# Side-chain swaps in an antibody against a DUF4242 protein

The target is a DUF4242 domain-containing protein from Actinomycetota, possibly a single domain of it. Its site spans helices, loops and strands, mixing hydrophobic residues with charged, mostly acidic ones.

Target sequence: MPIFMVEREFADELDLDNETVRLIEEYNLEREIKWLTSFLSADKKKTYCLYEADNVEVLRRHAADLGLPADTIIQVDEFVR

Starting antibody Fv: VH: QVQLQESGPGLVKPSETLSLTCTVSGFSRPVLAVHWVRQAPGKGLEWLGVIYDDGIKYYNTPFTSRLTISVDTSKNQFSLKLSSVTAADTAVYYCARLQFGYLDHWGQGTLVTVSS VL: EIVLTQSPDFQSVTPKEKVTITCRASQSISSYFHWYQQKPDQSPKLLIKHASTLFSGIPSRFSGSGSGTDFTLTINSLEAEDAATYYCQQSKNYPWTFGQGTKLEIK

Here is the predicted structure of the unmutated complex.
Amino acid sequence: MPIFMVEREFADELDLDNETVRLIEEYNLEREIKWLTSFLSADKKKTYCLYEADNVEVLRRHAADLGLPADTIIQVDEFVR
Amino acid sequence: QVQLQESGPGLVKPSETLSLTCTVSGFSRPVLAVHWVRQAPGKGLEWLGVIYDDGIKYYNTPFTSRLTISVDTSKNQFSLKLSSVTAADTAVYYCARLQFGYLDHWGQGTLVTVSS
Amino acid sequence: EIVLTQSPDFQSVTPKEKVTITCRASQSISSYFHWYQQKPDQSPKLLIKHASTLFSGIPSRFSGSGSGTDFTLTINSLEAEDAATYYCQQSKNYPWTFGQGTKLEIK
Repeated sequence: MPIFMVEREFADELDLDNETVRLIEEYNLEREIKWLTSFLSADKKKTYCLYEADNVEVLRRHAADLGLPADTIIQVDEFVR
Repeated sequence: QVQLQESGPGLVKPSETLSLTCTVSGFSRPVLAVHWVRQAPGKGLEWLGVIYDDGIKYYNTPFTSRLTISVDTSKNQFSLKLSSVTAADTAVYYCARLQFGYLDHWGQGTLVTVSS
Repeated sequence: EIVLTQSPDFQSVTPKEKVTITCRASQSISSYFHWYQQKPDQSPKLLIKHASTLFSGIPSRFSGSGSGTDFTLTINSLEAEDAATYYCQQSKNYPWTFGQGTKLEIK
């Protein structure tokens, strides 16, 4: 499956509880989206999330269904360590 | 602050079309999805449908032939039209914002009465 | 369609008592489940999201539990301002559905 990076910008600092995160992960798995990792910006207003998914449209539907921004979606691959 | 406000005519005649607008304000980012819910006087909450900012929508089954939900992202406005109304459509109509899989902000509601 | 059945429909309660409201889903919905409070002439207000997590600004006397089909809202030490109608709601599948509501009144 291709790997995508999704950049999300939020209006306010992000403070998600563990249960909301767990259910978002469950939601992803039910739709064949593998959440790889997420990074949070220092000001806590942006996330940079990596997913395995079939295509960009799957990730846009995911964002819409959860009410999450999807400001940029880029297909990526591991390059160097 | 995020605010949602429903507006439209308070009185609609039977067989006509009910038309409502949900105006979203008070935030720096677009609202990505809005749900519509109604409540007949003295009754419970009834989910009508959802529209996403890309125009994709889902309706509750009884309303698929009469309900139209739309969005104008340039105006931060979500609209609802319900055709061929009867007295059974008398209700308070709410719009609500989807965030993280739940409805975190609701409008104040607007009463629509269907009466001759 | 997923049907949510609340119990009881109505309860008259004394302040400071513990109140329990239940909601049963007609099929498993995991924890895609929420509780709302609606006071007279007001819009619904989210109390508990994802079955057990208090929404921001909600007093700690409210708690939720359950997963799958059986869910419970508990109010520890009821206050007069808690007189309202409480609704459960599932977000697992469209159409989204609400329970029929539980009205709490103060004796």

Every structure and outcome here is computed, and none is measured. Binder residues carry HC (heavy chain) or LC (light chain) and are numbered sequentially along each chain; unprefixed residues are the target's. Each candidate is built on and compared with the reference, the best design so far.

## Candidate 1

Problem: Which way does predicted affinity move with HC Y52N and LC S30E?

Solution: It stays about level, and the reference stands. HC N52 keeps touching A64 but loses the hydrogen bond to D65. LC E30 gives up a hydrogen bond to E26 and sits near the like-charged target E30. The contacts do not explain why this costs so little.

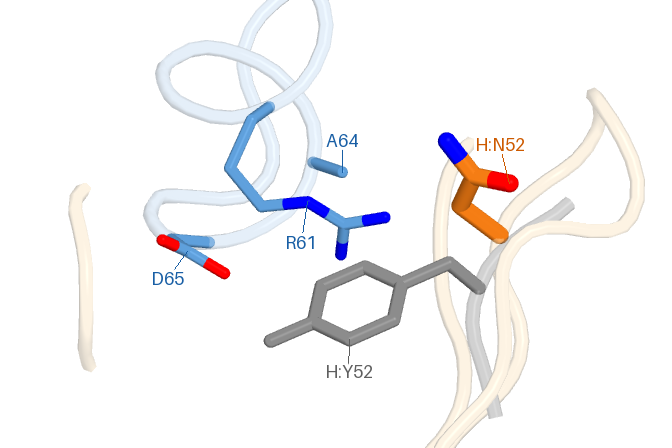
HC Y52N beside R61, A64 and D65, with the old side chain gray, the new one orange and target residues blue. Throughout, dashed lines are the polar contacts of just the one model drawn; a bond that most other predictions lack is treated as absent in the text.

## Candidate 2

Problem: Is complex formation favoured or disfavoured by HC L98I and HC F100R?

Solution: Strongly disfavoured, by prediction. In the reference's CDR-H3, HC L98 rests against L66 and G67, while HC F100 nestles among F10, L14, L16 and L68. The candidate cannot be placed reliably. Burying a charge in that hydrophobic pocket is a plausible cause, though neither swap is isolated.

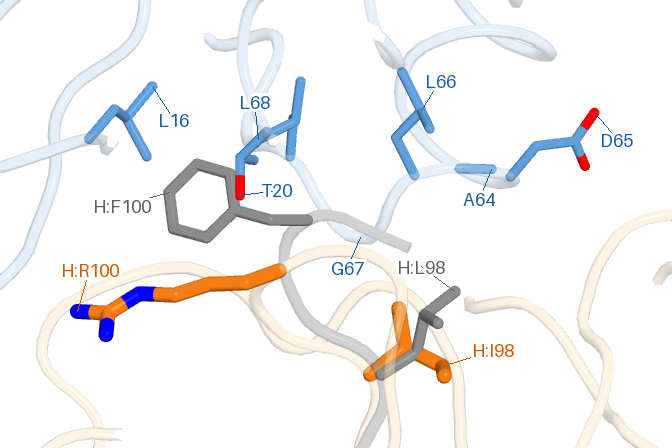
HC F100R and HC L98I, laid onto the reference pose, near L16, L66, G67 and L68.

## Candidate 3

Problem: What is the verdict on HC L32A?

Solution: Neutral in the model, so it is not kept. This CDR-H1 residue trades L68 and P69 for G67. Elsewhere, HC F100 gains T20 and HC R29 loses its hydrogen bond to the E9 backbone, changes that may cancel.

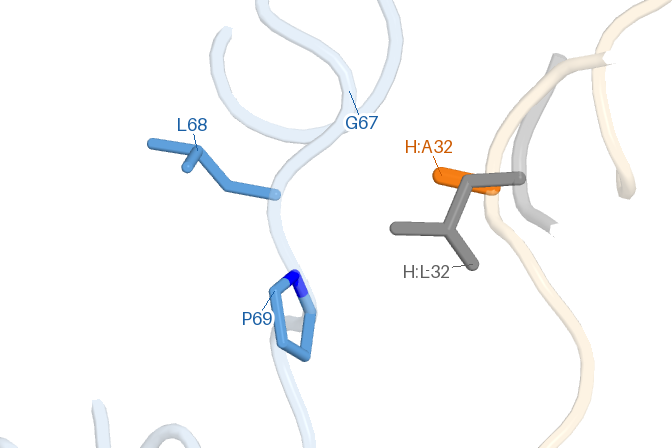
HC L32A beside G67, L68 and P69.

## Candidate 4

Problem: Is HC Q99Y a good or bad idea for binding?

Solution: A very good one: predicted affinity rises sharply, and this becomes the reference. The glutamine only grazes L66 and G67, whereas the tyrosine lies against F10, probably extending the hydrophobic interface. HC F100 also gains T20 and I24, and LC S31 hydrogen-bonds to R22, although HC Y52 loses its bond to D65.

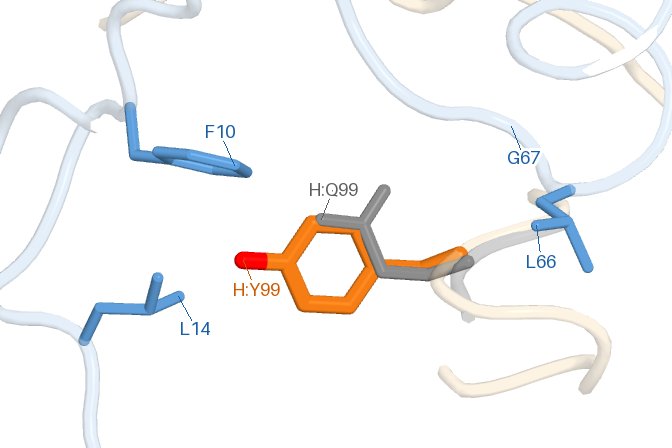
HC Q99Y with F10, L14, L66 and G67.

## Candidate 5

Problem: Where does predicted affinity go with HC F100L?

Solution: Downward. Leucine keeps L16, L68 and the backbone hydrogen bond with L66, but loses F10, L14, T20 and I24. It seems too small to fill the pocket.

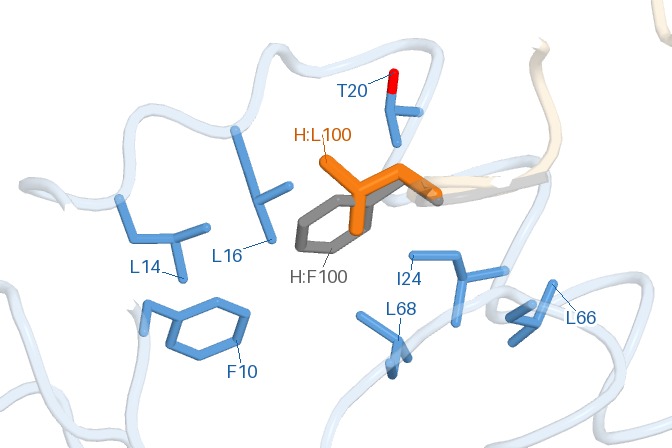
HC F100L among F10, L14, L16, T20, I24 and L68.

## Candidate 6

Problem: Do HC S28M and HC F100M favour or disfavour the complex?

Solution: They are predicted to disfavour it. HC M28 makes firmer contact with A11, but HC M100 loses the same pocket contacts as leucine. A flexible chain appears to be a poor substitute for the ring.

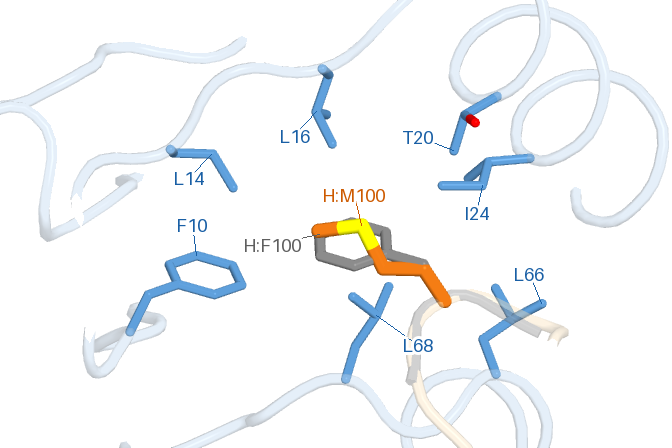
HC F100M among F10, L14, L16, I24 and L68.

## Candidate 7

Problem: What is the verdict on HC R29K with HC F100L?

Solution: Detrimental, as modelled. HC K29 forms salt bridges with E9 and D71, but lacks arginine's hydrogen bond to the E9 backbone and its contacts with F10 and A11. HC L100 again underfills the pocket, which could alone account for the decline.

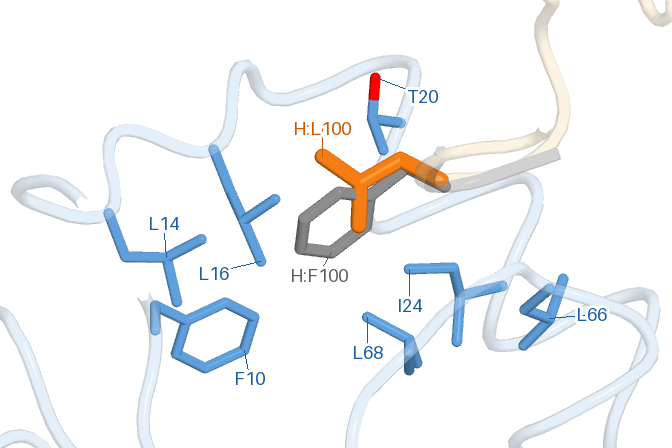
HC F100L with F10, L16, L66 and L68.

## Candidate 8

Problem: HC S28Y plus LC S30R: good idea or bad?

Solution: Bad; predicted binding drops steeply. HC Y28 only brushes A11, as the serine does. LC R30 exchanges a hydrogen bond to E26 for a salt bridge with E30. Meanwhile, LC S31 loses its bond to R22, LC Y32 its contact with E26, and HC D54 its bridge to R61, suggesting that the added bulk unsettles the interface.

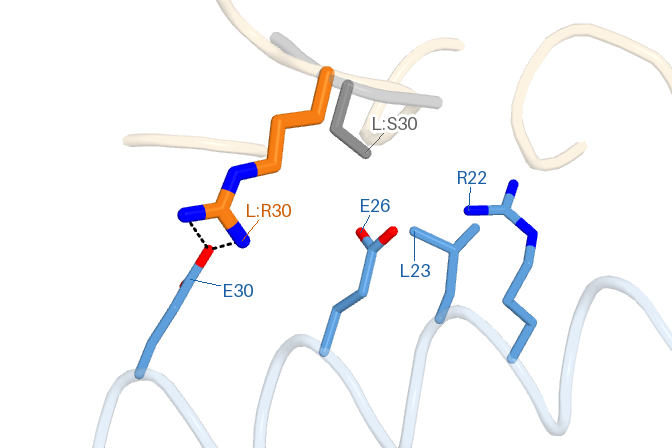
LC S30R near R22, L23, E26 and E30.

## Candidate 9

Problem: Which way does computed affinity move with HC L98F and HC G101D?

Solution: Far downward. HC F98 adds contact with D65, but HC D101 loses glycine's backbone hydrogen bond with L66. HC Y99 and HC F100 both leave F10, the latter picking up L23 and Y27. Either swap may be displacing CDR-H3.

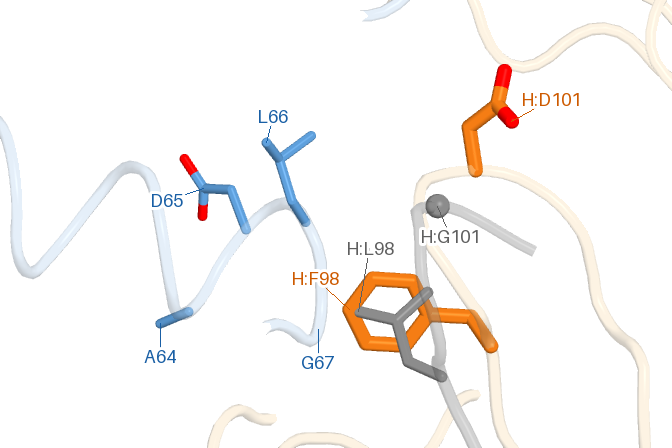
HC L98F and HC G101D beside D65, L66 and G67.

## Candidate 10

Problem: Is complex formation favoured or disfavoured by HC R29M?

Solution: Disfavoured in the model. Methionine still touches F10 but forfeits the D71 salt bridge and the hydrogen bond to the E9 backbone. This acidic patch appears to prefer a positive partner.

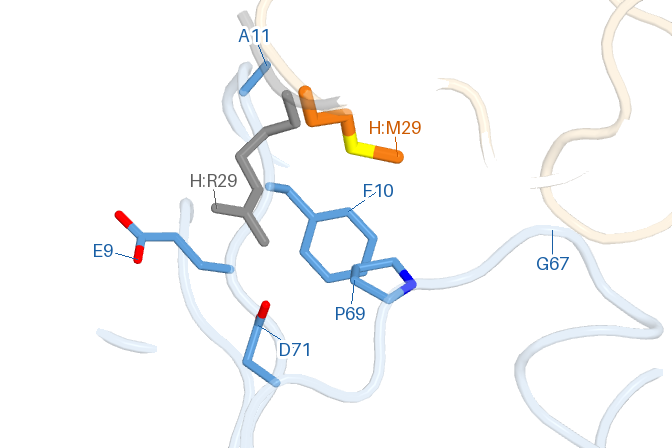
HC R29M with E9, F10, A11 and D71.

## Candidate 11

Problem: What is the verdict on HC L32A with HC Y58E?

Solution: Beneficial by prediction, and both swaps enter the reference. HC A32 again shifts to G67. In CDR-H2, HC Y58 has no lasting contact, while HC E58 just reaches R61, which loses its bridge to HC D54. Since HC L32A is neutral on an earlier reference, attraction between the glutamate and R61 may contribute, but the contacts leave this unsettled.

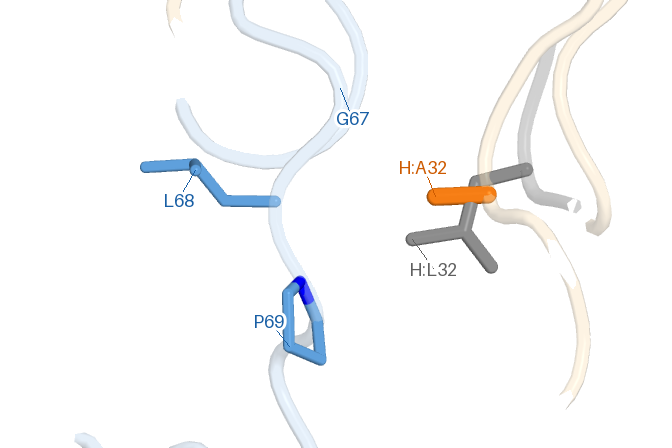
HC L32A near G67, L68 and P69.

## Candidate 12

Problem: Are HC R29Y and LC S31D a good or bad idea?

Solution: Bad; expected binding falls a long way. HC Y29 lies against F10, A11 and P69 but cannot form salt bridges with E9 and D71. LC D31 gains a bridge to R22 yet approaches the like-charged E19, and LC Y32 loses its hydrogen bond to the Y27 backbone. Both swaps plausibly worsen the charge match.

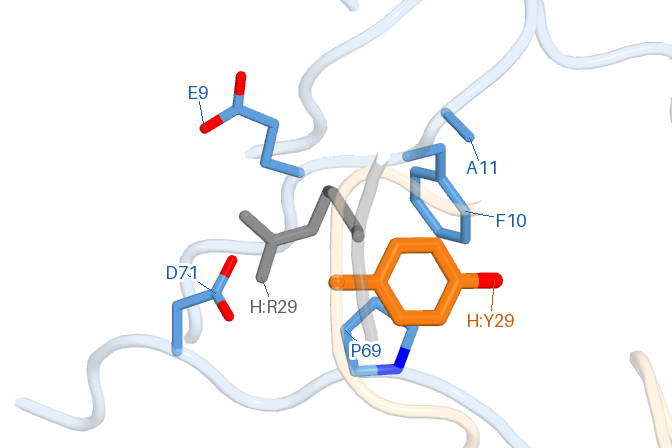
HC R29Y with E9, F10, A11, P69 and D71.

## Candidate 13

Problem: Where does predicted affinity go with HC Y52S and LC T53S?

Solution: Sharply upward, making this the reference. HC S52 keeps A64 while giving up R61 and D65, and LC S53 retains the hydrogen bond to D17. New contacts appear elsewhere: HC F27 with A11, HC A32 with L68, and HC I56 with R60. Smaller side chains may let the loops settle closer, though neither swap can be credited alone.

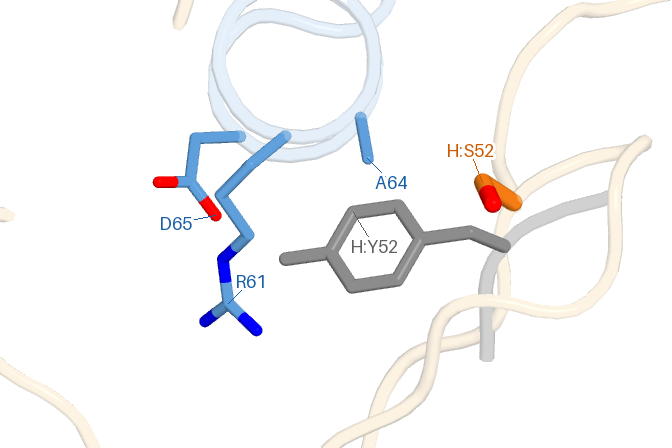
HC Y52S beside R61, A64 and D65.

## Candidate 14

Problem: Do HC S52K and LC K92R favour or disfavour the complex?

Solution: They disfavour it, as computed. HC K52 adds contact with A63. LC R92 keeps the E30 salt bridge but comes near the positive R31, and LC Y94 loses packing against D65. Bulk, repulsion or both may be responsible.

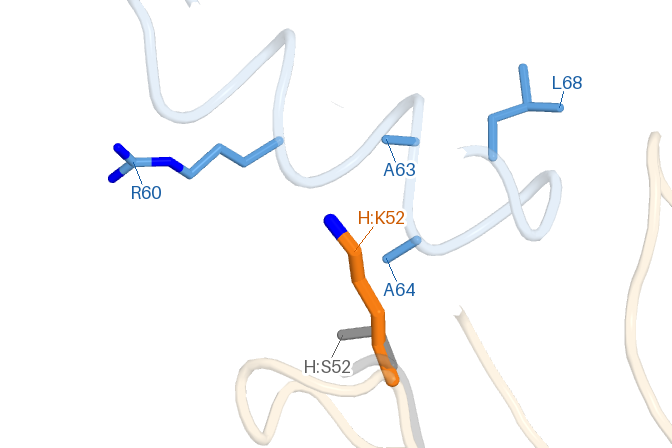
HC S52K near R60, A63, A64 and L68.

## Candidate 15

Problem: What is the verdict on HC R29K with HC Y102N?

Solution: Neutral by prediction, so the reference stays. HC K29 loses the hydrogen bond and salt bridge to E9 but still bridges D71, which may be enough. HC N102 gives up only a glancing contact with T20.

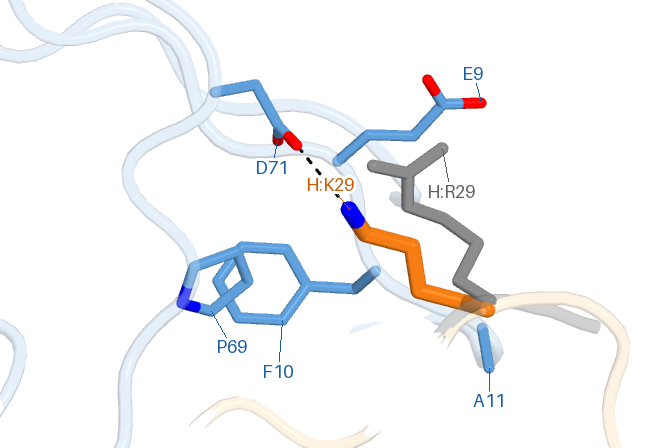
HC R29K with E9, A11 and D71.

## Candidate 16

Problem: On this reference, is HC F100L a good or bad idea?

Solution: Bad; modelled binding drops. Leucine holds L14, L16 and the backbone bond with L66, but loses F10, T20, I24 and L68. The pocket apparently still needs the larger ring.

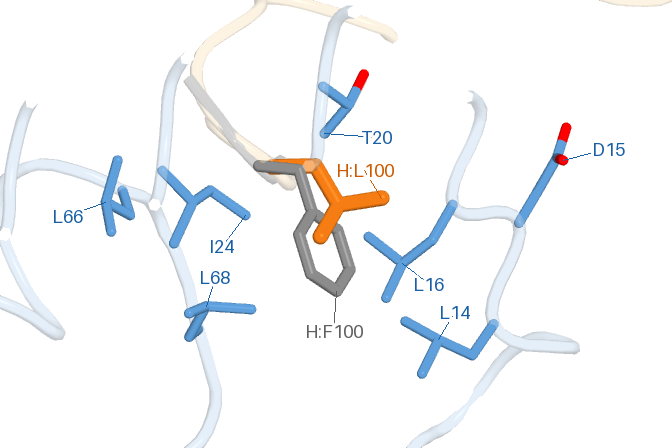
HC F100L among L14, L16, T20, I24 and L68.

## Candidate 17

Problem: Which way does predicted affinity move with HC S28T and LC S53P?

Solution: Hardly at all, and neither swap is kept. HC T28 loses a faint touch on A11. LC P53 replaces the hydrogen bond to D17 with packing against D17 and E19, seemingly an even trade.

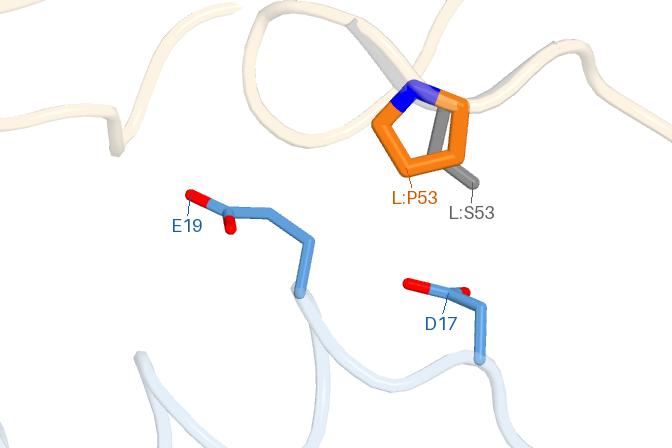
LC S53P beside D17 and E19.

## Candidate 18

Problem: Is complex formation favoured or disfavoured by HC F100L and LC Y94L?

Solution: Heavily disfavoured in the model. HC L100 loses F10, L14 and I24, while LC L94 in CDR-L3 loses the tyrosine's hydrogen bond and packing with D65. The drop exceeds that for HC F100L alone, suggesting that LC Y94 matters too.

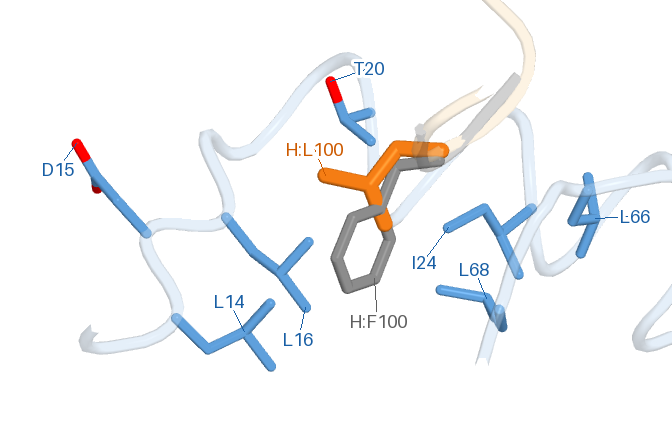
HC F100L with L14, L16, T20, I24 and L68.

## What does this target want from a binder?

The best design is candidate 13, carrying HC L32A, HC Y52S, HC Y58E, HC Q99Y and LC T53S. It is predicted to bind far better than the start, through a confidently modelled interface.

Final sequence: VH: QVQLQESGPGLVKPSETLSLTCTVSGFSRPVAAVHWVRQAPGKGLEWLGVISDDGIKEYNTPFTSRLTISVDTSKNQFSLKLSSVTAADTAVYYCARLYFGYLDHWGQGTLVTVSS VL: EIVLTQSPDFQSVTPKEKVTITCRASQSISSYFHWYQQKPDQSPKLLIKHASSLFSGIPSRFSGSGSGTDFTLTINSLEAEDAATYYCQQSKNYPWTFGQGTKLEIK

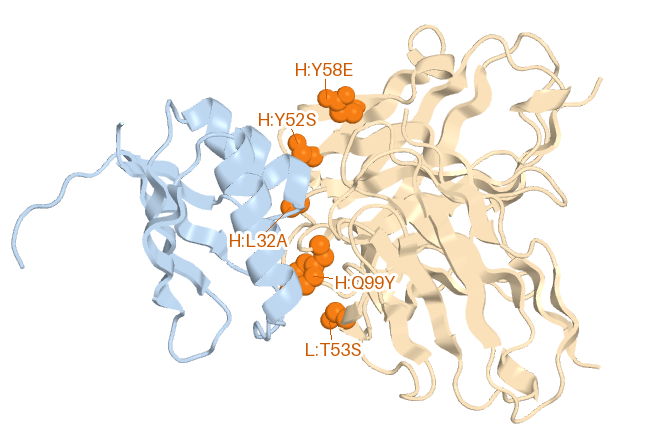
The final complex, with the target pale blue, the binder pale orange and side chains that differ from the start as orange spheres.

The predictions favour an aromatic centre in CDR-H3, with HC F100 filling the hydrophobic pocket and HC Y99 against F10. Beside them, HC L98 and HC G101 hold on to L66.

Around that centre they favour complementary charge and hydrogen bonding: a positive side chain at HC 29 facing E9 and D71, and tyrosine at LC 94 for D65. The final model also pairs HC E58 with R61, LC K49 with D17 and LC K92 with E30, while LC Y32 and LC H50 cover L23. Small residues at HC 32, HC 52 and LC 53 do well, although their gains come only in paired swaps.

The predictions argue against replacing the HC F100 ring with an aliphatic or charged side chain, or removing the charge at HC 29. Less certainly, because the evidence comes from pairs, they also discourage enlarging HC 98 and HC 101 or adding bulk at HC 28 and LC 30 together.